This site on a germin-like protein from rosids poses the problem of covering exposed β-strands whose nonpolar side chains lie among charged ones. A binder has to shield the greasy surface from water while accommodating the lysines and acidic residues around it. All binding effects described here were predicted from computed structures, and none was measured.

Target sequence: MEGFHFLQALFILALASSLAYAFDPSPLQDFCVAINDPNDANGGLNPPHTHPRATEILVVLEGTLYVGFVTSNPDNRLIAKVLNKGDVFVFPVGLVHFQFNPGKSKAVAIAALSSQDPGVITIANAVFGSDPSINPDVLSKAFKLDKSMVKSLQSKF

Starting design, a 67-residue minibinder: MSAEERIREVASAMVQMLFPDVPARGKEVVRVYLDERDGREVVVFEFADGSRLYVDRDGRQEYEPAA

The predicted pose of the binder on its target:
Amino acid sequence: MEGFHFLQALFILALASSLAYAFDPSPLQDFCVAINDPNDANGGLNPPHTHPRATEILVVLEGTLYVGFVTSNPDNRLIAKVLNKGDVFVFPVGLVHFQFNPGKSKAVAIAALSSQDPGVITIANAVFGSDPSINPDVLSKAFKLDKSMVKSLQSKF
Amino acid sequence: MSAEERIREVASAMVQMLFPDVPARGKEVVRVYLDERDGREVVVFEFADGSRLYVDRDGRQEYEPAA
């Protein structure tokens, strides 16, 4: 009977090793190309979002980008910059950040994320665009908005 | 340092961080530029050995070995 428990422990360990490999946040897995066109439907904005499982580094190849991130509570400090060709910026893991093309022509950047599975949570889509919807009373209280404004936002996201 | 040199150095550092099994891993980047491939905009990583990596805005990657 003791040999049976030993074999079961080996099997569980082998499964855990496979799962750990599958979830290993390998160095730099994703290259991202941002082609930020002010004429796109999004108006050249990559809106406030977070990567729950990765830090991101970005370098501008062409054009101009306004970028930034907001630090955690309690300070909620905006760290932002206008980047030109060859400029580099870092978005720390989990922090809310954005990129915006303030110009009239395309901005092009490359980014690398510190995980195979960085995740993405776009703040407006999560808050106002969830399915099912978050009860408007919750959002009205949380954002200090009239319920009619909350319902309006929920219809758009 | 020029903008082009900074881009090349940062791109090379990014490529060094790839998984061991990825063909582009560890290659020296000599140029990075925007181009078009099969009707889609791509960023091209050109490596010292003549190989290329193509990355589009959807994150699709294609590796082209040296001729």

The binder laid its first helix and a small sheet against the target's F31, V33, V59, L61 and I110, and formed salt bridges with the target's D40, K85 and K106. Each mutant was made from the running best and compared with it. Below, residues belong to the binder unless attributed to the target.

## Mutant 1: A11→Q

A11→Q brought a large predicted loss. The alanine, in the first helix, had only grazed target I110, and with glutamine no reliable binding arrangement emerged. A longer, polar side chain probably had neither room nor hydrogen-bonding partners beside that nonpolar surface.

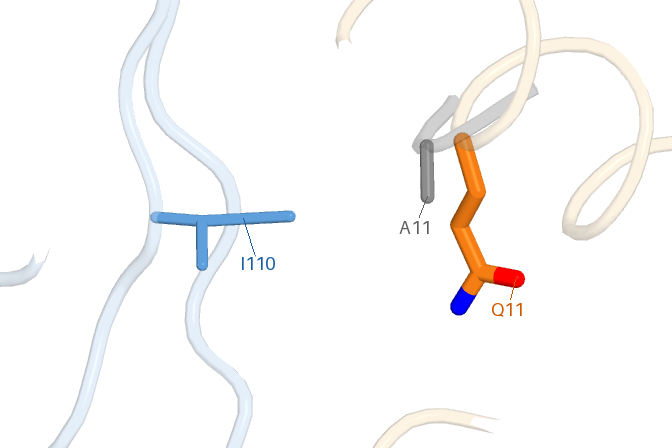
A11→Q overlaid on the earlier design's pose near target I110, with the old side chain gray, the new one orange and target residues blue. The close-ups each come from a single predicted structure, whose polar contacts are dashed; the text follows the consensus of the predictions, so the two can differ.

## Mutant 2: I7→F

The predicted loss from I7→F was large. This helix isoleucine had rested against the target's L61, K85 and G86, whereas the mutant could not be placed with confidence. Phenylalanine is also hydrophobic, so the difficulty was presumably the size and shape of its ring.

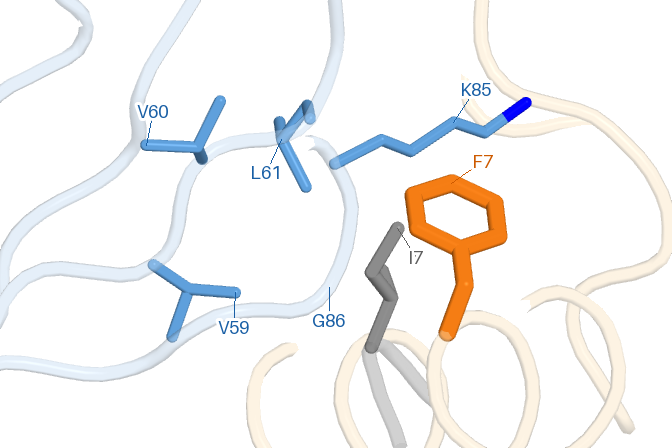
I7→F beside target V59, V60, L61, K85 and G86.

## Mutant 3: M14→F

M14→F gave a predicted loss. From the helix, methionine had reached across the target's F31, I57, I110, A111 and A112. Phenylalanine retained all but F31, and the binder shifted. A rigid ring may fit this hollow less well than a flexible chain.

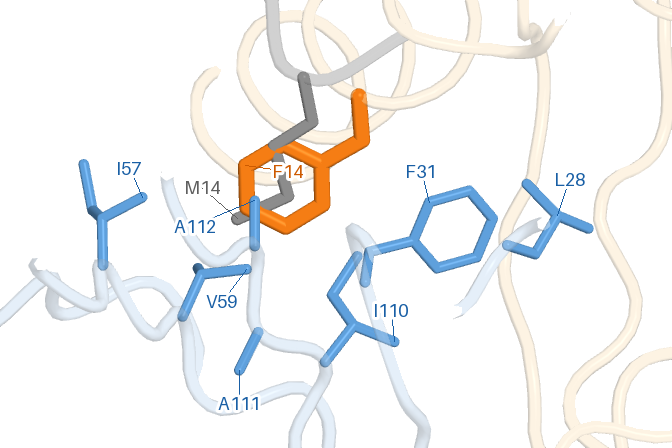
M14→F among target F31, I57, I110, A111 and A112.

## Mutant 4: V10→I/L18→A

With V10→I/L18→A, predicted binding was essentially unchanged. In the helix, I10 kept valine's contact with target V59 and added target V88. In the following loop, A18 gave up leucine's contact with target F31 and only brushed the target's L28 and Q29. The changes may have offset each other, or both may have mattered little.

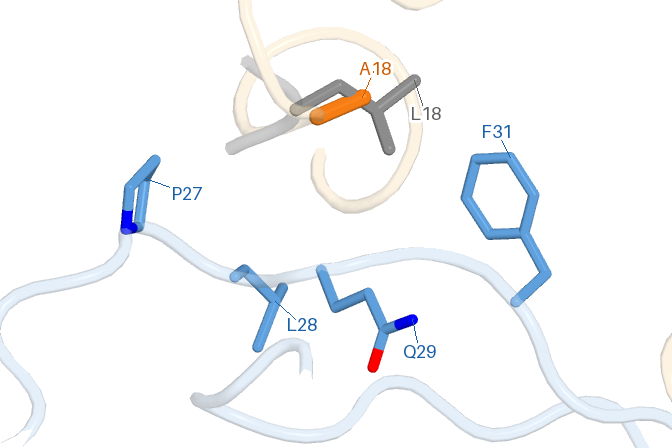
L18→A near target P27, L28, Q29 and F31.

## Mutant 5: R57→S

R57→S made no appreciable difference to predicted binding. The loop arginine had formed a salt bridge with target D40 and a hydrogen bond to the backbone of target I35; serine simply lay against I35. Polar links at an interface's edge compete with water, which could explain their small net value.

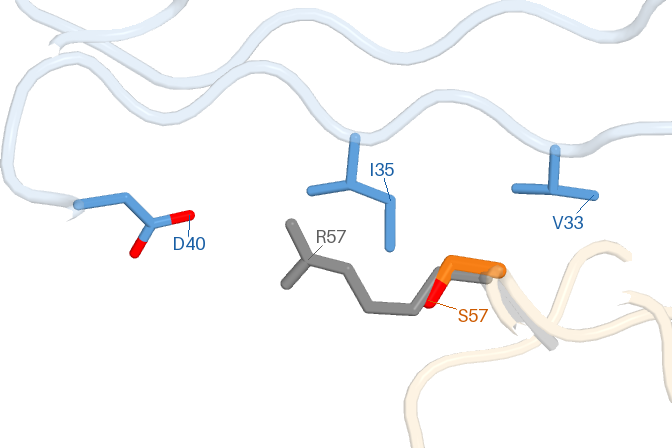
R57→S with target V33, I35 and D40.

## Mutant 6: F19→P

F19→P produced a predicted gain and became the running best. In the loop after the helix, phenylalanine had touched the target's S26, Q29 and Q116. Proline kept Q116 and settled against target L28. A compact residue plausibly suited this largely polar spot better than a bulky aromatic one.

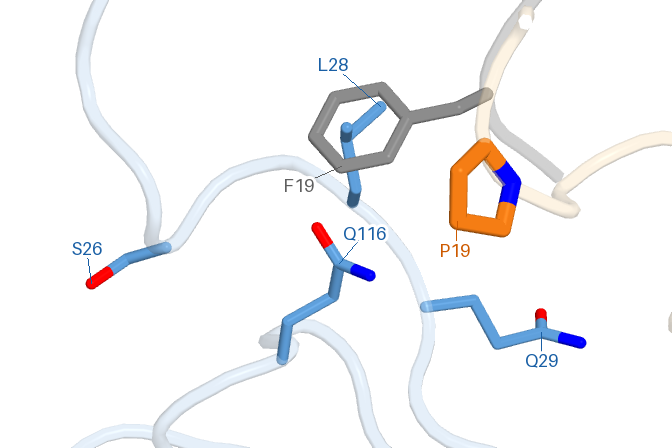
F19→P beside target S26, L28, Q29 and Q116.

## Mutant 7: P19→A/Q61→L

Predicted binding held level with P19→A/Q61→L. Alanine lost proline's contact with target L28 and barely reached target Q116. On the fourth strand, leucine made fuller contact with target F31 than glutamine had, and V55 met target I110. The added nonpolar contact brought no net benefit in this combination, so P19 and Q61 stayed.

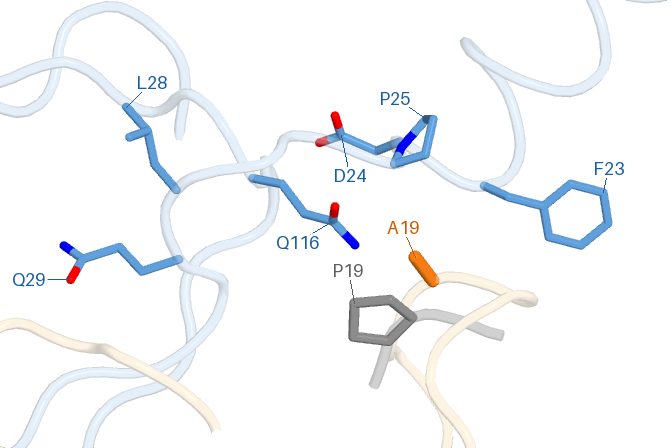
P19→A near target L28, Q29 and Q116.

## Mutant 8: A3→V

A predicted loss followed A3→V. Both residues, near the start of the helix, lay against target K85, and R6 even acquired a salt bridge with target D87. The contacts do not explain the loss, although β-branched valine is generally less favorable in a helix than alanine.

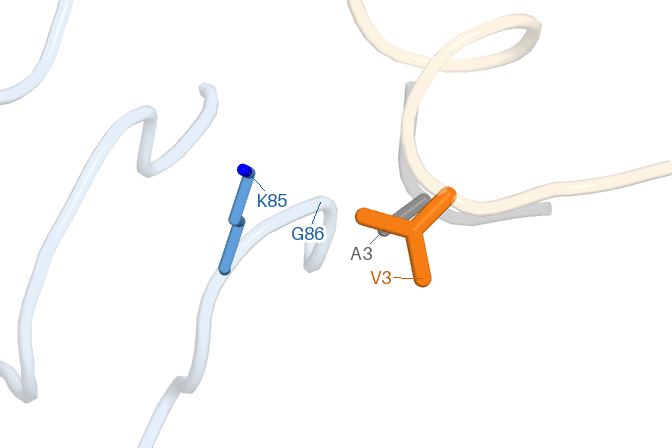
A3→V next to target K85 and G86.

## Mutant 9: A3→Y/V15→T

A3→Y/V15→T led to a large predicted loss. Tyrosine still touched target K85, while threonine, further along the helix, lost valine's faint contact with target F31. The binder moved: M17 gained target L28 and P19 gained target Q29, but M14 left target I57. Either bulk at position 3 or polarity at position 15 could have been responsible.

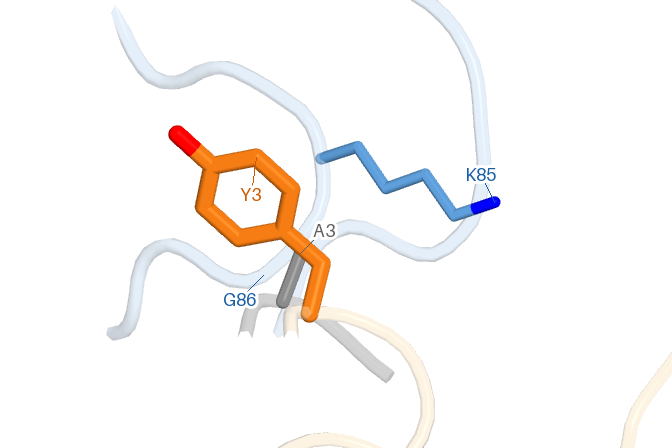
A3→Y next to target K85 and G86.

## Mutant 10: P19→G

P19→G left predicted binding about where it was. Glycine exchanged proline's contacts with the target's L28 and Q116 for a backbone hydrogen bond to target D30. Since this very flexible residue did about as well, the earlier gain probably owed more to removing phenylalanine than to stiffening the loop. Proline was retained.

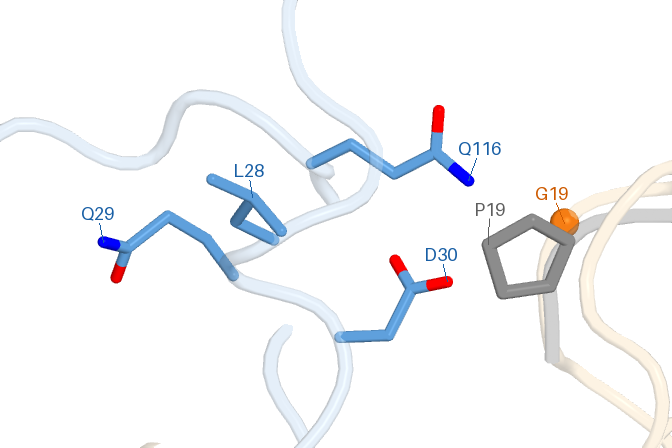
P19→G with target L28, Q29, D30 and Q116.

## Mutant 11: I7→D

For I7→D, the predicted loss was large. Isoleucine's fit against the target's L61, K85 and G86 gave way to a complex with no dependable orientation. Despite the nearby lysine, burying a carboxylate against leucine would be costly. Taken with the phenylalanine mutant, this suggested that both shape and nonpolar character mattered here.

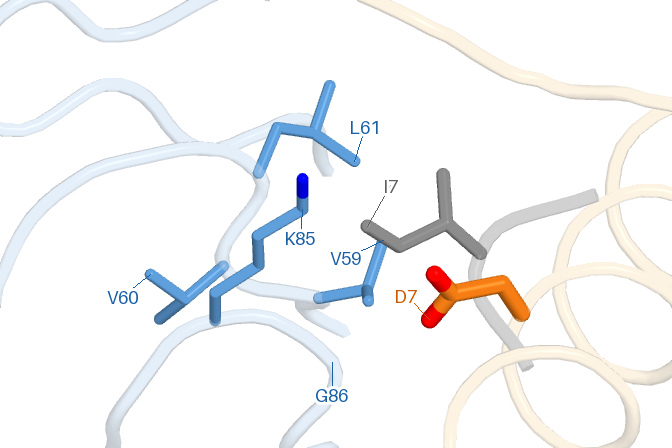
I7→D beside target V59, V60, L61, K85 and G86.

## Mutant 12: A3→G/P19→E

The pair A3→G/P19→E resulted in a predicted loss. Glycine only skimmed the target's K85 and G86, while glutamate abandoned the target's L28 and Q116 for a marginal contact with target Q29. Both positions thus loosened, and glycine may also have weakened the helix, but the effects could not be separated.

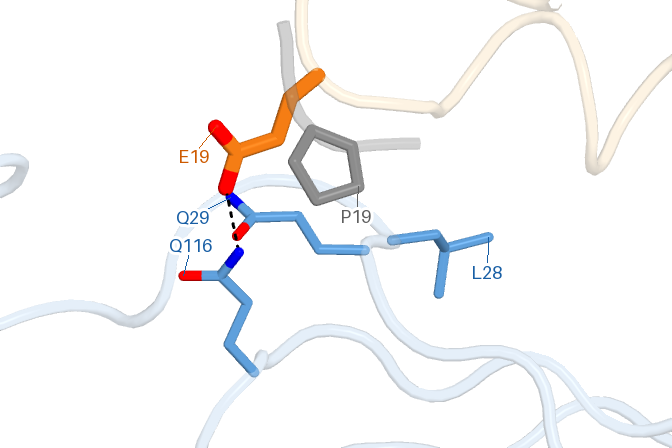
P19→E near target L28, Q29 and Q116.

## Mutant 13: R6→Y/D56→F

R6→Y/D56→F came out as a large predicted loss. Tyrosine lay against the target's G86 and V88 but lacked the helix arginine's hydrogen bond to the G86 backbone. On the third strand, phenylalanine remained as marginal to target V33 as aspartate had been. The binder shifted, bringing V15 onto target F31. The missing hydrogen bond or either new ring may have contributed.

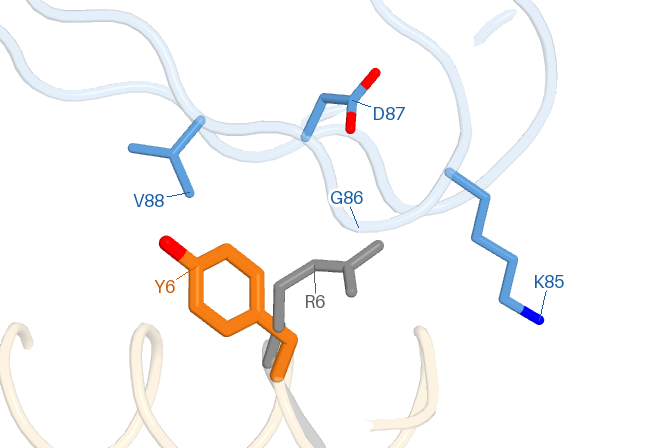
R6→Y with target K85, G86, D87 and V88.

## Mutant 14: M17→L/V43→F

Neither a gain nor a loss was predicted for M17→L/V43→F. On the second strand, phenylalanine kept valine's contacts with the target's V33, L61 and I110 and extended to its I35 and V108. In the helix, leucine lost methionine's contact with target Q29. As the binder repositioned, L34 reached target I35 and R57 lost its hydrogen bond to that residue. The sheet apparently accommodated a ring without net benefit.

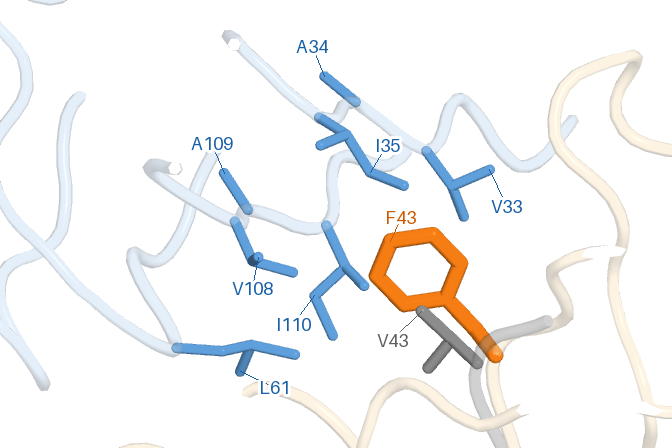
V43→F, with the old binder overlaid on the new pose, among target V33, I35, L61, V108 and I110.

## Mutant 15: M14→V/L34→D

M14→V/L34→D incurred a predicted loss, along with a shift in pose. Valine kept the target's F31 and A112 but lost its I57, I110 and A111, as well as a backbone hydrogen bond to target Q29. On the first strand, aspartate still touched target V108 and bridged to target K106, but sat close to the like charge of target E62. Reduced packing and repulsion were both possible causes.

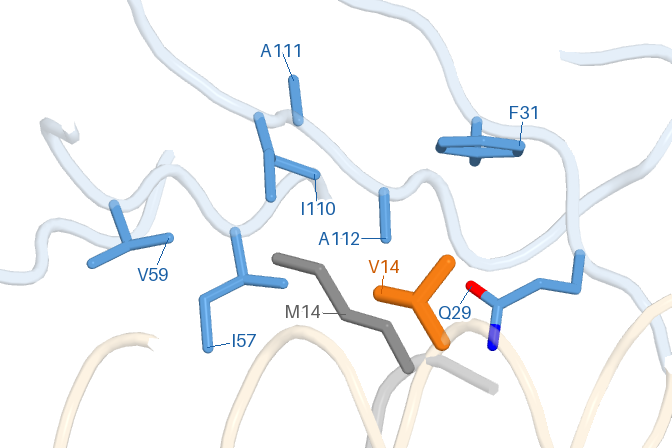
M14→V among target F31, I57, I110, A111 and A112.

## Mutant 16: M14→A/R57→A

M14→A/R57→A was roughly neutral for predicted binding. Of methionine's contacts, A14 kept only target F31. A57 still touched target I35 but lost arginine's hydrogen bond to it and the salt bridge with target D40. The binder shifted and V10 reached target I57, perhaps compensating. Methionine was therefore dispensable in this setting, so shortening it need not explain the previous mutant's loss.

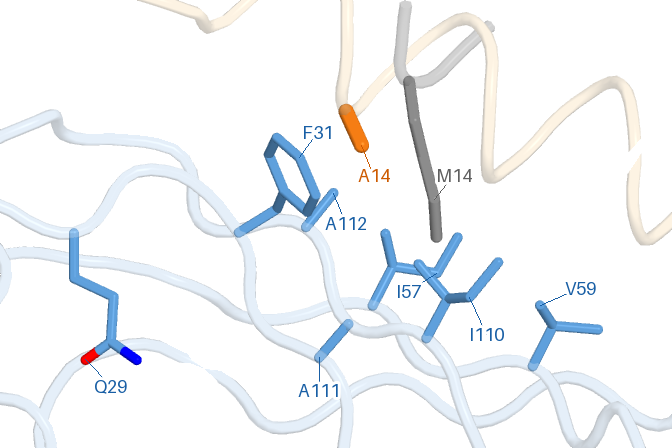
M14→A among target F31, I57, I110, A111 and A112.

## Mutant 17: L34→P/D56→K

L34→P/D56→K yielded a large predicted gain and became the running best. Proline kept leucine's contact with target V108 and added target E62, while V55 came against target I110. Lysine, like the aspartate before it, only grazed target V33. Proline may have reshaped the first strand favorably, and the charge reversal may have suited a site with several acidic residues, but neither change was tested alone.

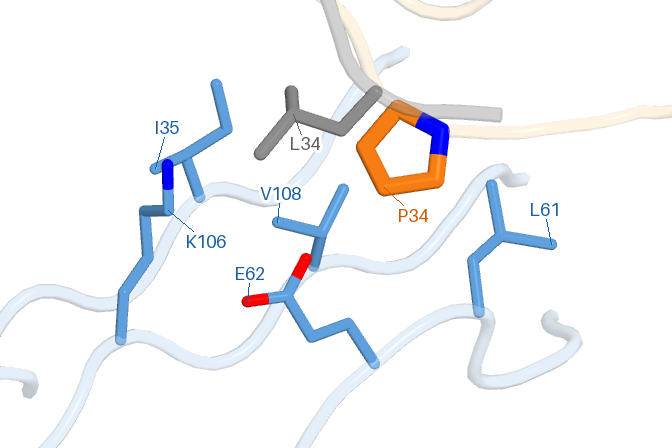
L34→P with target I35, L61, E62, K106 and V108.

## The resulting design

The overall best carried F19→P/L34→P/D56→K. It showed a large predicted gain over the starting design, and its interface was modelled with confidence.

Final sequence: MSAEERIREVASAMVQMLPPDVPARGKEVVRVYPDERDGREVVVFEFADGSRLYVKRDGRQEYEPAA

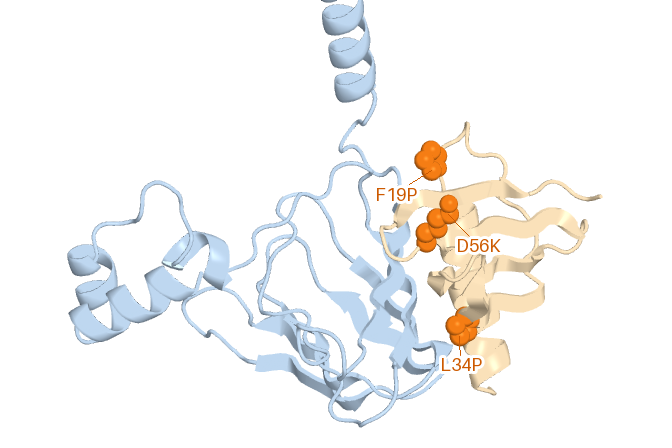
The whole final complex, with the target pale blue, the binder pale orange and side chains that differ from the start as orange spheres.

## What this target wants from a binder

The predictions favor a closely fitted nonpolar face. On the helix, I7 met the target's L61, K85 and G86, V10 covered target V59, and M14 reached the hollow around the target's F31, I57 and I110. From the sheet, V32, V43, F45, L53 and V55 together covered the target's F31, V33, L61 and I110. Isoleucine at 7 and alanine at 3 and 11 were preferred to every alternative tried. Position 14 was more forgiving, accepting alanine in one pairing.

At the margins, the predictions favor a small residue such as proline or glycine at 19, and proline at 34 together with lysine at 56. E4 and E41 supplied salt bridges to the target's K85 and K106, though their value went untested. R57 was replaceable, while R6 is worth keeping as a precaution.

The changes to avoid, according to the predictions, are aromatic rings at 7, 14 or 19, an acid at 7, glutamine at 11 and added bulk at 3. Aspartate at 34 and aromatics at 6 and 56 are suspect, but appeared only in paired changes. Extra contacts alone were a poor guide to predicted binding on this surface.